# Varying a nanobody against an archaeal ferredoxin

A cysteine sits in a loop of this archaeal ferredoxin, flanked by a glycine and two alanines. Around it, further loops, helices and a strand make up the surface that a nanobody (VHH) is designed to cover.

Target sequence: MADENQITQTVNEQSQQSSKKYKIEHDRPNCIGCAACAAVAPDFWTMHEDGKSDIVGCKTRDDEWEELDIEEKNYQVNKEAADSCPVNVIHITNKETGEKII

Starting nanobody: QVQLVESGGGLVQAGGSLRLSCAASRYIEDGDFMAWFRRAPGKEREFVAAIFWSDGSTYYADSVKGRFTISRDHAKNTVSLQMNSLRPEDTAVYYCAIYVVEVLGSRIKAYAYWGQGTRVTVSA

The two are predicted to dock like this:
Amino acid sequence: MADENQITQTVNEQSQQSSKKYKIEHDRPNCIGCAACAAVAPDFWTMHEDGKSDIVGCKTRDDEWEELDIEEKNYQVNKEAADSCPVNVIHITNKETGEKII
Amino acid sequence: QVQLVESGGGLVQAGGSLRLSCAASRYIEDGDFMAWFRRAPGKEREFVAAIFWSDGSTYYADSVKGRFTISRDHAKNTVSLQMNSLRPEDTAVYYCAIYVVEVLGSRIKAYAYWGQGTRVTVSA
Repeated sequence: MADENQITQTVNEQSQQSSKKYKIEHDRPNCIGCAACAAVAPDFWTMHEDGKSDIVGCKTRDDEWEELDIEEKNYQVNKEAADSCPVNVIHITNKETGEKII
Repeated sequence: QVQLVESGGGLVQAGGSLRLSCAASRYIEDGDFMAWFRRAPGKEREFVAAIFWSDGSTYYADSVKGRFTISRDHAKNTVSLQMNSLRPEDTAVYYCAIYVVEVLGSRIKAYAYWGQGTRVTVSA
């Protein structure tokens, strides 16, 4: 018979499996406001009134960088956004391996 | 809706020069950002150069700084890329892009439009 401890462990493993595998970081202070990221990936990037872009749903750090953890299915569109940045202020890290992809 | 048409691509020897041009189907507005990207065989598309239409501020990838110059012509509604001191590594299809920002009340939306590309081949 399954007890609550076994069920709780199984639910935690499934929750961790659905966890967000990549981290996006945005060096917002150095953003030039070209709008490329918001045009490429409008579900994740929007333009702020000050002319710079923001990651939708992000956490803002003390140094004004923005960060957001994303699921694997959202990696490709955000990679395209990062590749479109003329000043390379969008970074993506694989959280499972620690690899800095861009 | 904006249509962009690139021209000026071709075959050139290393050390040579080419000038690419990009014509827009509608008037380019002061808030618009124009860029050149390139895609080499087996590589991802990469940024090359860009210009803000309003003040002419320019931006360049490190790999092309000092060799390429982006410019705009308001009268012809075009952006150009002068490519000097070309290297075989510059071989790619070059794409013109425009990023347009539209303000709808409190919302700000951005759009990208791309040309079909023009091929540049630099032989040793």

All structures and changes in binding described here are predictions, and none has been measured. Residues are numbered sequentially along each chain, without an antibody numbering scheme.

In the starting model, the nanobody's F33, F47 and Y59 lie against the target loops carrying I32, C34, P86 and V87. From CDR3, Y99 and A110 meet the target's alanine-rich stretch from A35 to A39, while I108 reaches target M47. Framework F37 rests on target S84, and E44 forms a salt bridge with target K79. Each variant is built from and compared with the current lead, initially this design.

## Variant 1: F52I/I108T

F52 in CDR2 grazes target I32, G33 and C34, and I108 rests on target M47. The variant ranks worse and has no reliable binding pose. Losing an aromatic face, placing a polar threonine beside methionine, or both may be responsible.

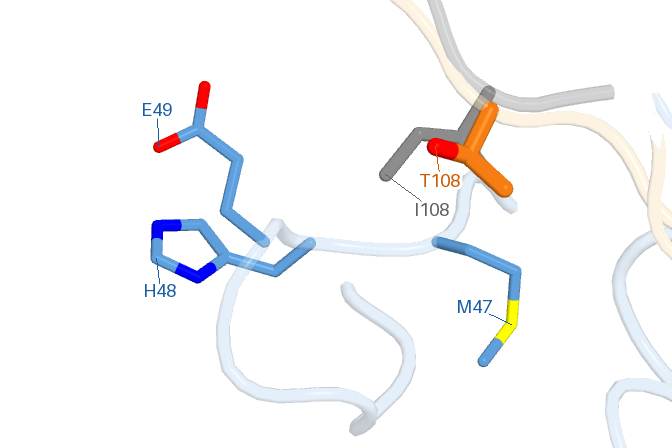
I108T is overlaid on the earlier pose near target M47 and E49, with the old side chain gray, the new one orange and target residues blue. These views use one predicted model apiece and draw its polar contacts as dashes; the text counts only contacts that most of the models share.

## Variant 2: Y59F/Y99F

Y59 in CDR2 touches target I32 and V87, and Y99 touches target A36. With both hydroxyls removed, predicted affinity is far higher, and this becomes the current lead. F59 adds target P86 to its contacts, and F99 adds target A39. Plain rings probably suit these nonpolar neighbors, though neither mutation can be credited separately.

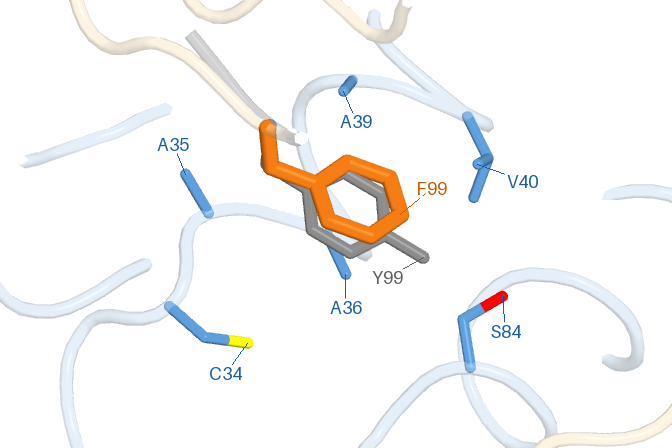
Y99F is shown with target C34, A36 and A39.

## Variant 3: A110V/Y111D

In CDR3, A110 sits against target A38 and A39, while Y111 only brushes A39. The pair is predicted to be very harmful. No dependable pose emerges, but valine may crowd the target helix, and aspartate brings charge near a nonpolar surface.

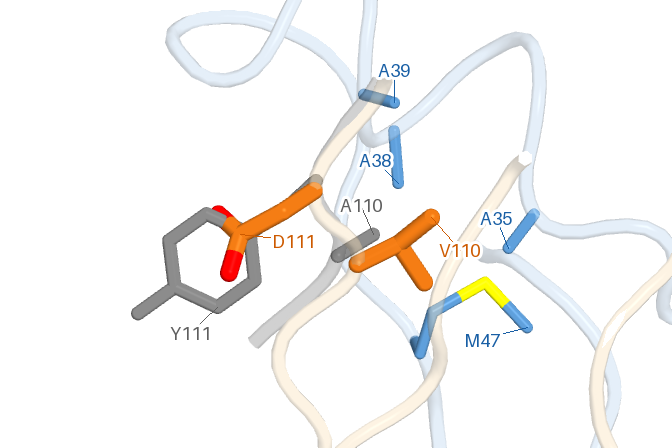
A110V/Y111D is overlaid on the earlier pose beside target A38 and A39.

## Variant 4: F33V

F33 in CDR1 spans target I32, C34 and P86. Valine ranks better and joins the current lead. V33 touches only target C34, but the nanobody's F52 now settles against target G33, suggesting that the smaller side chain lets this ring approach the loop.

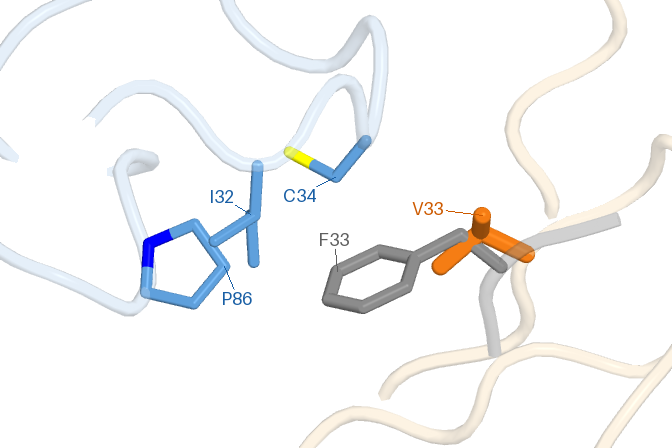
F33V is shown with target I32, C34 and P86.

## Variant 5: V101I/A110V

Both CDR3 positions grow: V101, which skims target A35, and A110, which meets target A38 and A39. Predicted affinity is far lower, and the pose is uncertain. A110V is shared with variant 3, which raises the suspicion of crowding without isolating it.

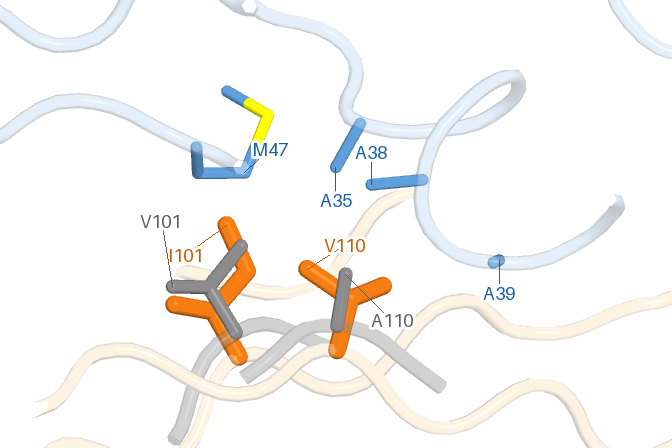
V101I/A110V appears beside target A35, A38 and A39.

## Variant 6: F99L

The F99 ring lies on A36 in the target helix. Leucine ranks far worse, with no trustworthy pose. Because leucine is also hydrophobic, the ring's reach or flat shape probably matters.

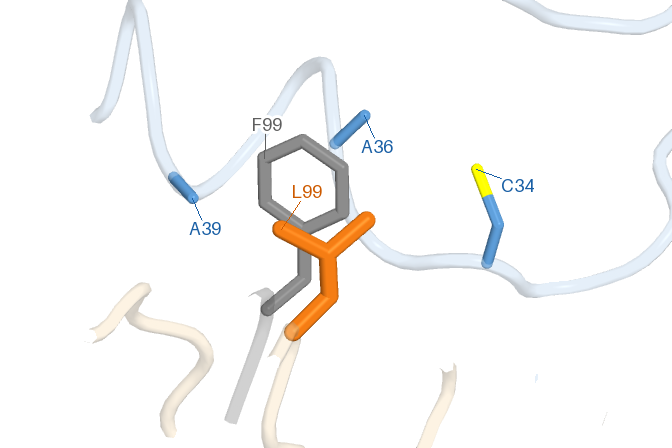
F99L is shown with target C34, A36 and A39.

## Variant 7: V33L/F52L

V33 touches target C34, and F52 covers target I32, G33 and C34. Two leucines here are predicted to be very harmful. L33 keeps its contact, but L52 merely grazes target I32. A branched side chain may be unable to lie along the glycine backbone as a ring does, although added bulk at position 33 could contribute.

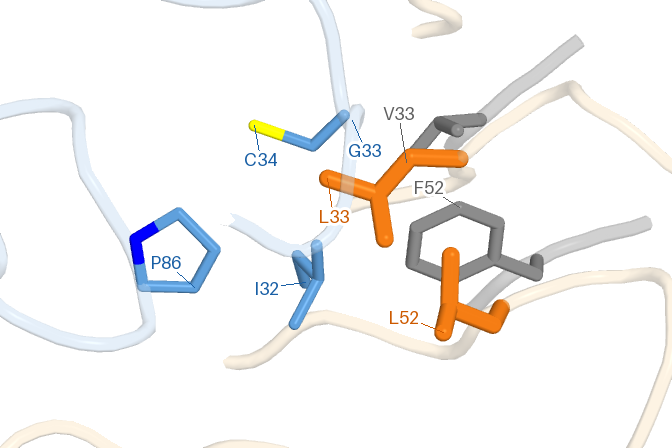
V33L/F52L appears with target I32, G33, C34 and P86.

## Variant 8: A112I

A112 in CDR3 rests against target A39. With isoleucine, predicted affinity is far lower. The nanobody cannot be placed reliably, and a likely reason is too little room for a larger, branched side chain beside the helix.

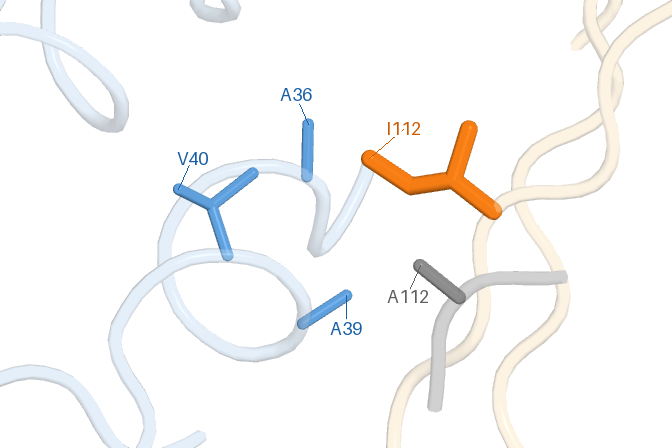
A112I is shown beside target A36, A39 and V40.

## Variant 9: F99V/A110W

F99, on target A36, shrinks, while A110, on target A38 and A39, grows. The variant ranks far worse and has no clear pose. A ring at position 110 apparently does not make up for one lost at 99, and either mutation could spoil the fit.

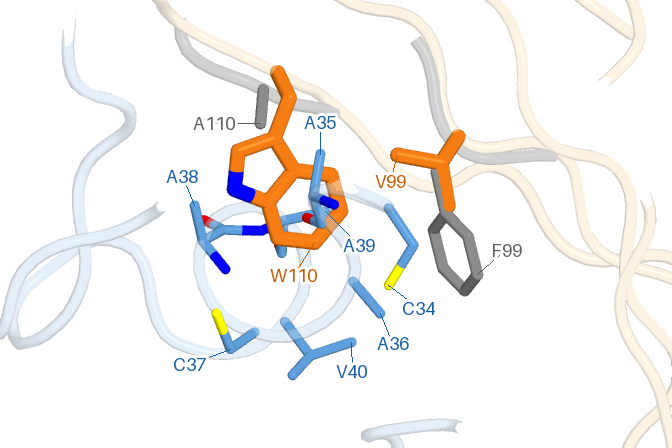
F99V/A110W is overlaid on the earlier pose with target A36, A38 and A39.

## Variant 10: F52E/F99K

Charged residues replace F52, on the target's I32 to C34 loop, and F99, on target A36. This is predicted to be very harmful, and the pose is unresolved. Burying charges against uncharged surfaces probably costs hydration while giving up ring packing.

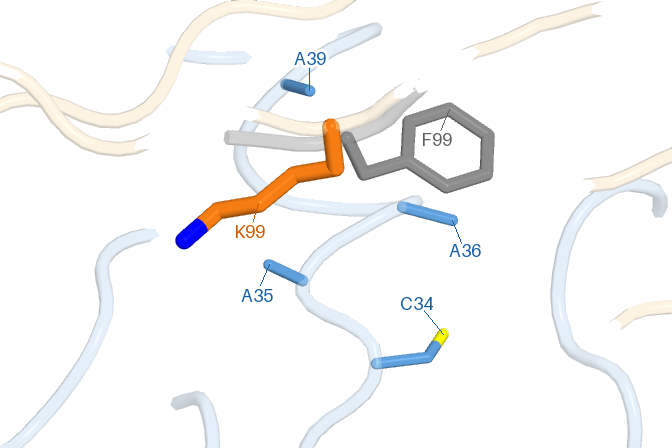
F99K is overlaid on the earlier pose near target C34, A36 and A39.

## Variant 11: F52Y/Y111F

F52, covering target I32 to C34, gains a hydroxyl, and Y111, brushing target A39, loses one. Predicted affinity is far lower. Without a reliable pose, contacts cannot explain why, though the new hydroxyl may fit poorly against the loop.

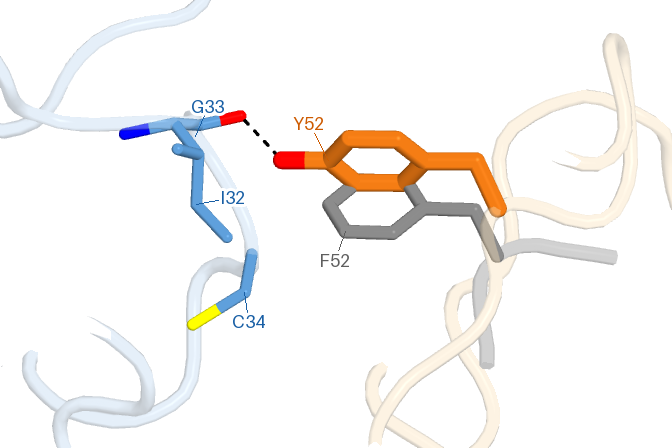
F52Y is shown with target I32, G33 and C34.

## Variant 12: V103Y

V103 in CDR3 makes no consistent contact with the target. Tyrosine is predicted to be harmless but no improvement, so the current lead stays. Y103 also finds no lasting partner, suggesting that this position lies outside the interface.

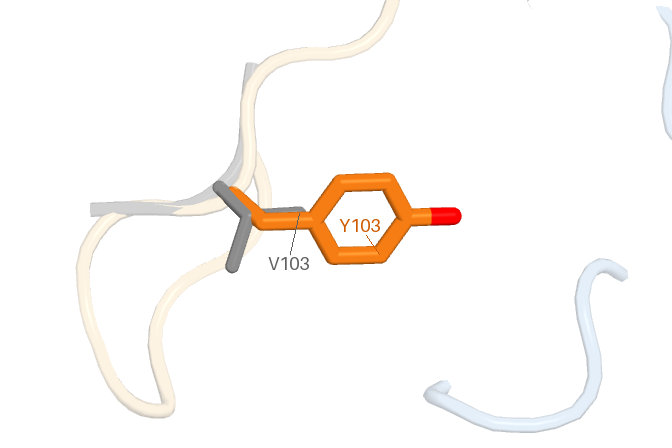
V103Y is shown with no target residue near enough to draw.

## Variant 13: F59Y/Y111F

F59 lies on target I32, P86 and V87, while Y111 lightly touches target A39. The exchange is predicted to be helpful, and both mutations enter the current lead. Each position keeps its neighbors, so contacts do not explain the gain. The result does suggest that position 59 accepts a hydroxyl, and that F52Y was the likelier problem in variant 11.

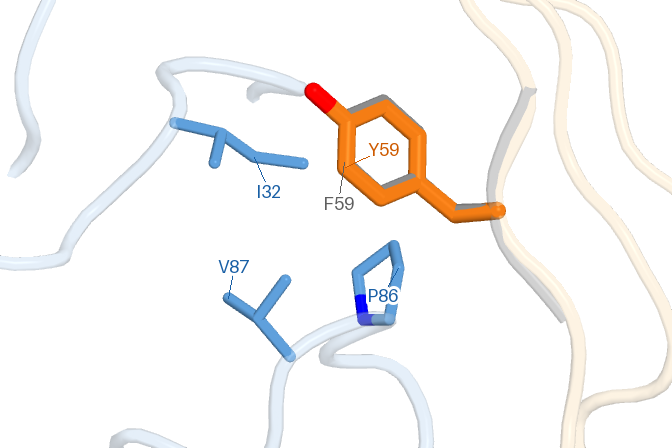
F59Y appears with target I32, P86 and V87.

## Variant 14: F52Q/A110W

F52 lies along target I32 to C34, and A110 against target A38 and A39. The variant ranks far worse and adopts a different pose. Q52 only skims target I32, G33, D50 and G51, while W110 rests on target A36 and A39. Tryptophan may force the shift, with glutamine a poor substitute for the ring.

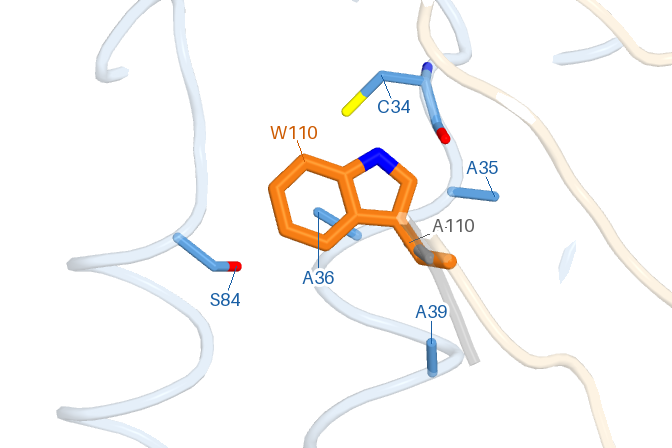
A110W is shown near target A36 and A39, with the old binder overlaid on the new pose.

## Variant 15: F52Y/V101T

Hydroxyls are introduced at F52, on target I32 to C34, and at V101, which grazes target A35 and M47. Predicted affinity is far lower. Y52 touches target I32 and C34 and hydrogen bonds to their backbone, but no longer covers G33; T101 brushes only target A35. The new hydrogen bonds may not repay the lost packing and the cost of burying polar groups.

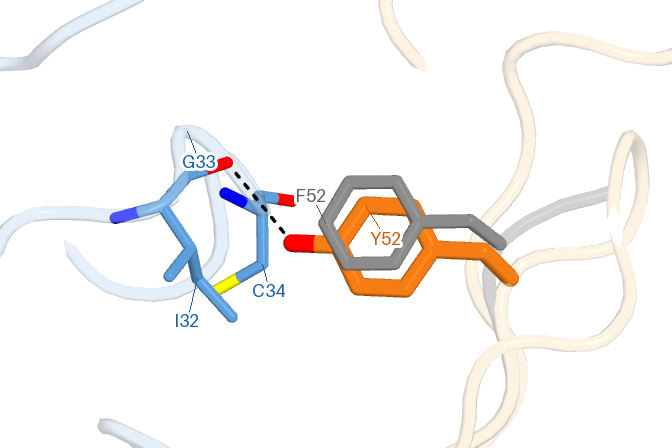
F52Y appears beside target I32, G33 and C34.

## Variant 16: A110V/A112K

A110 sits on target A38 and A39, and A112 now only just reaches A39. Replacing both is predicted to be very harmful. No convincing pose results, consistent with limited room at either alanine.

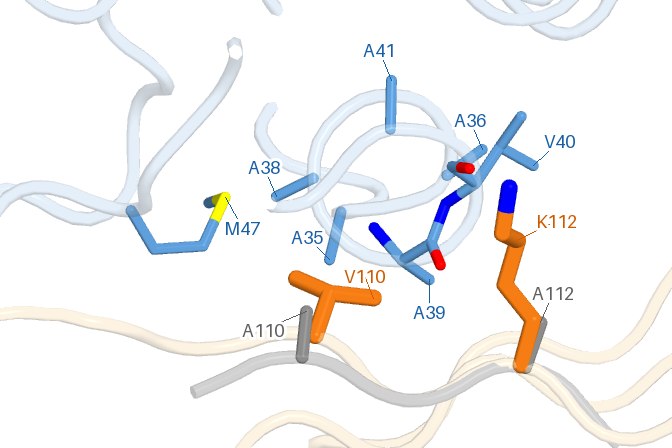
A110V/A112K is overlaid on the earlier pose near target A38, A39 and V40.

## Variant 17: I108L/F111Y

I108 contacts target M47 and E49, and F111 skims target A39. The variant ranks about the same, and neither mutation is kept. L108 holds target M47 but loses E49, while Y111 still brushes target A39. Nonpolar contact with the methionine may matter more than exact branching.

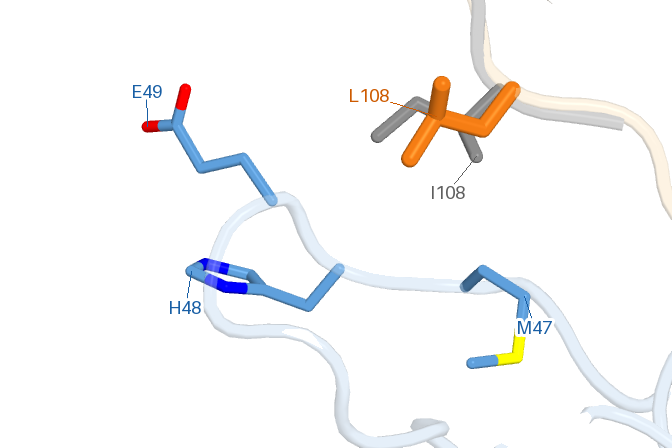
I108L is shown with target M47, H48 and E49.

## Variant 18: Y59W/I108L

Y59 covers target I32, P86 and V87, and I108 meets target M47 and E49. The pair ranks far worse. W59 loses target P86, L108 keeps only target M47, and the nanobody's F52 comes off target G33. Since I108L was tolerated in variant 17, the bulky tryptophan is the likelier cause.

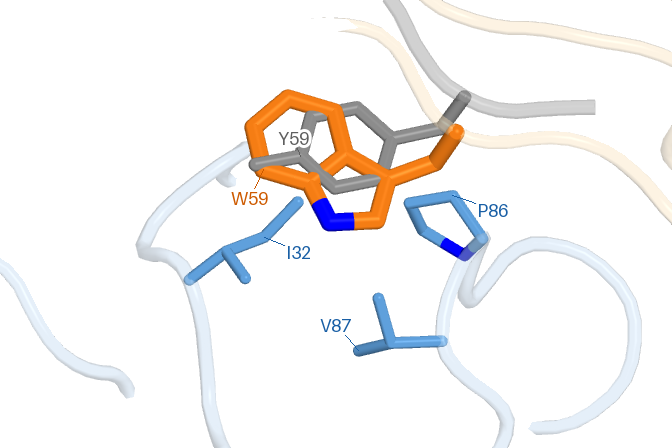
Y59W appears with target I32, P86 and V87.

## Variant 19: A110R

The methyl group of A110 faces target A38 and A39. With arginine, predicted affinity is far lower, and no pose is dependable. This lone mutation supports the inference that the position has little room, as every variant enlarging it ranks far worse; charge may add to the cost.

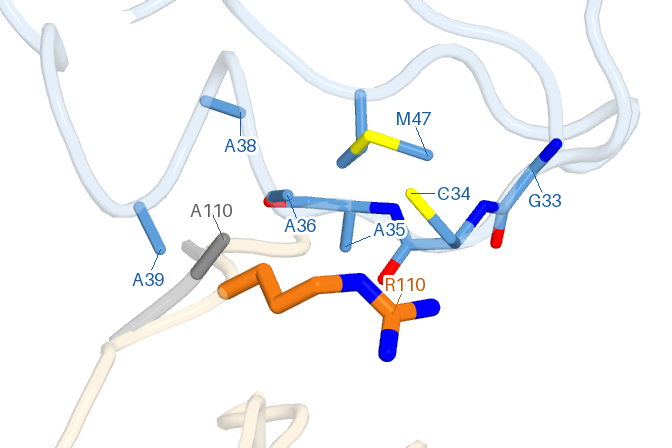
A110R is overlaid on the earlier pose near target A35, A38 and A39.

## F33V/Y99F/Y111F and what the target wants

The best design is variant 13, which differs from the start by F33V/Y99F/Y111F. It ranks far better than the starting nanobody, and its interface is predicted with confidence.

Final sequence: QVQLVESGGGLVQAGGSLRLSCAASRYIEDGDVMAWFRRAPGKEREFVAAIFWSDGSTYYADSVKGRFTISRDHAKNTVSLQMNSLRPEDTAVYYCAIFVVEVLGSRIKAFAYWGQGTRVTVSA

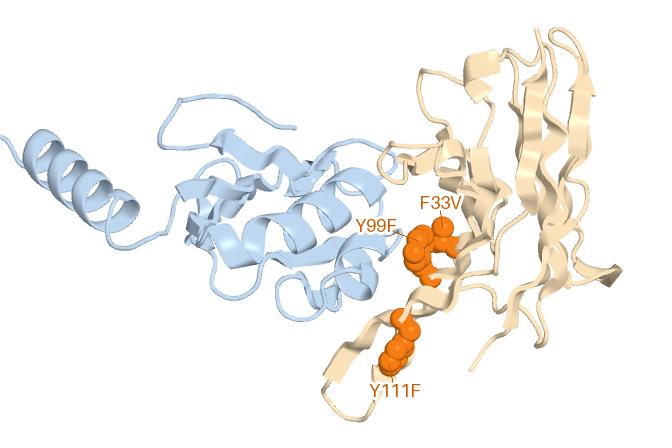
The final complex has the target in pale blue and the nanobody in pale orange, with the F33V/Y99F/Y111F side chains as orange spheres.

The predictions favor a largely nonpolar interface with carefully sized side chains. Over the target's I32 to C34 loop, they favor phenylalanine at nanobody position 52 with a compact valine at 33. Every variant replacing F52 ranks worse, though each carries a second mutation. Position 59 suits tyrosine or phenylalanine against target I32, P86 and V87. Along the target helix, the preference is for phenylalanine at 99 and alanines at 110 and 112, while isoleucine or leucine at 108 covers target M47.

The framework completes the modelled interface, with F37 on target S84, F47 on target P86, and salt bridges from E44 to target K79 and from R45 to target E80. E44 also lies near the like charge of target D83. These positions are untested.

The predictions argue against bulk at 110 or 112, loss of the ring at 99, polar or charged replacements at 52, and probably tryptophan at 59. On this surface of glycine and alanines, they favor flat rings and small neighbors that leave those rings room to approach.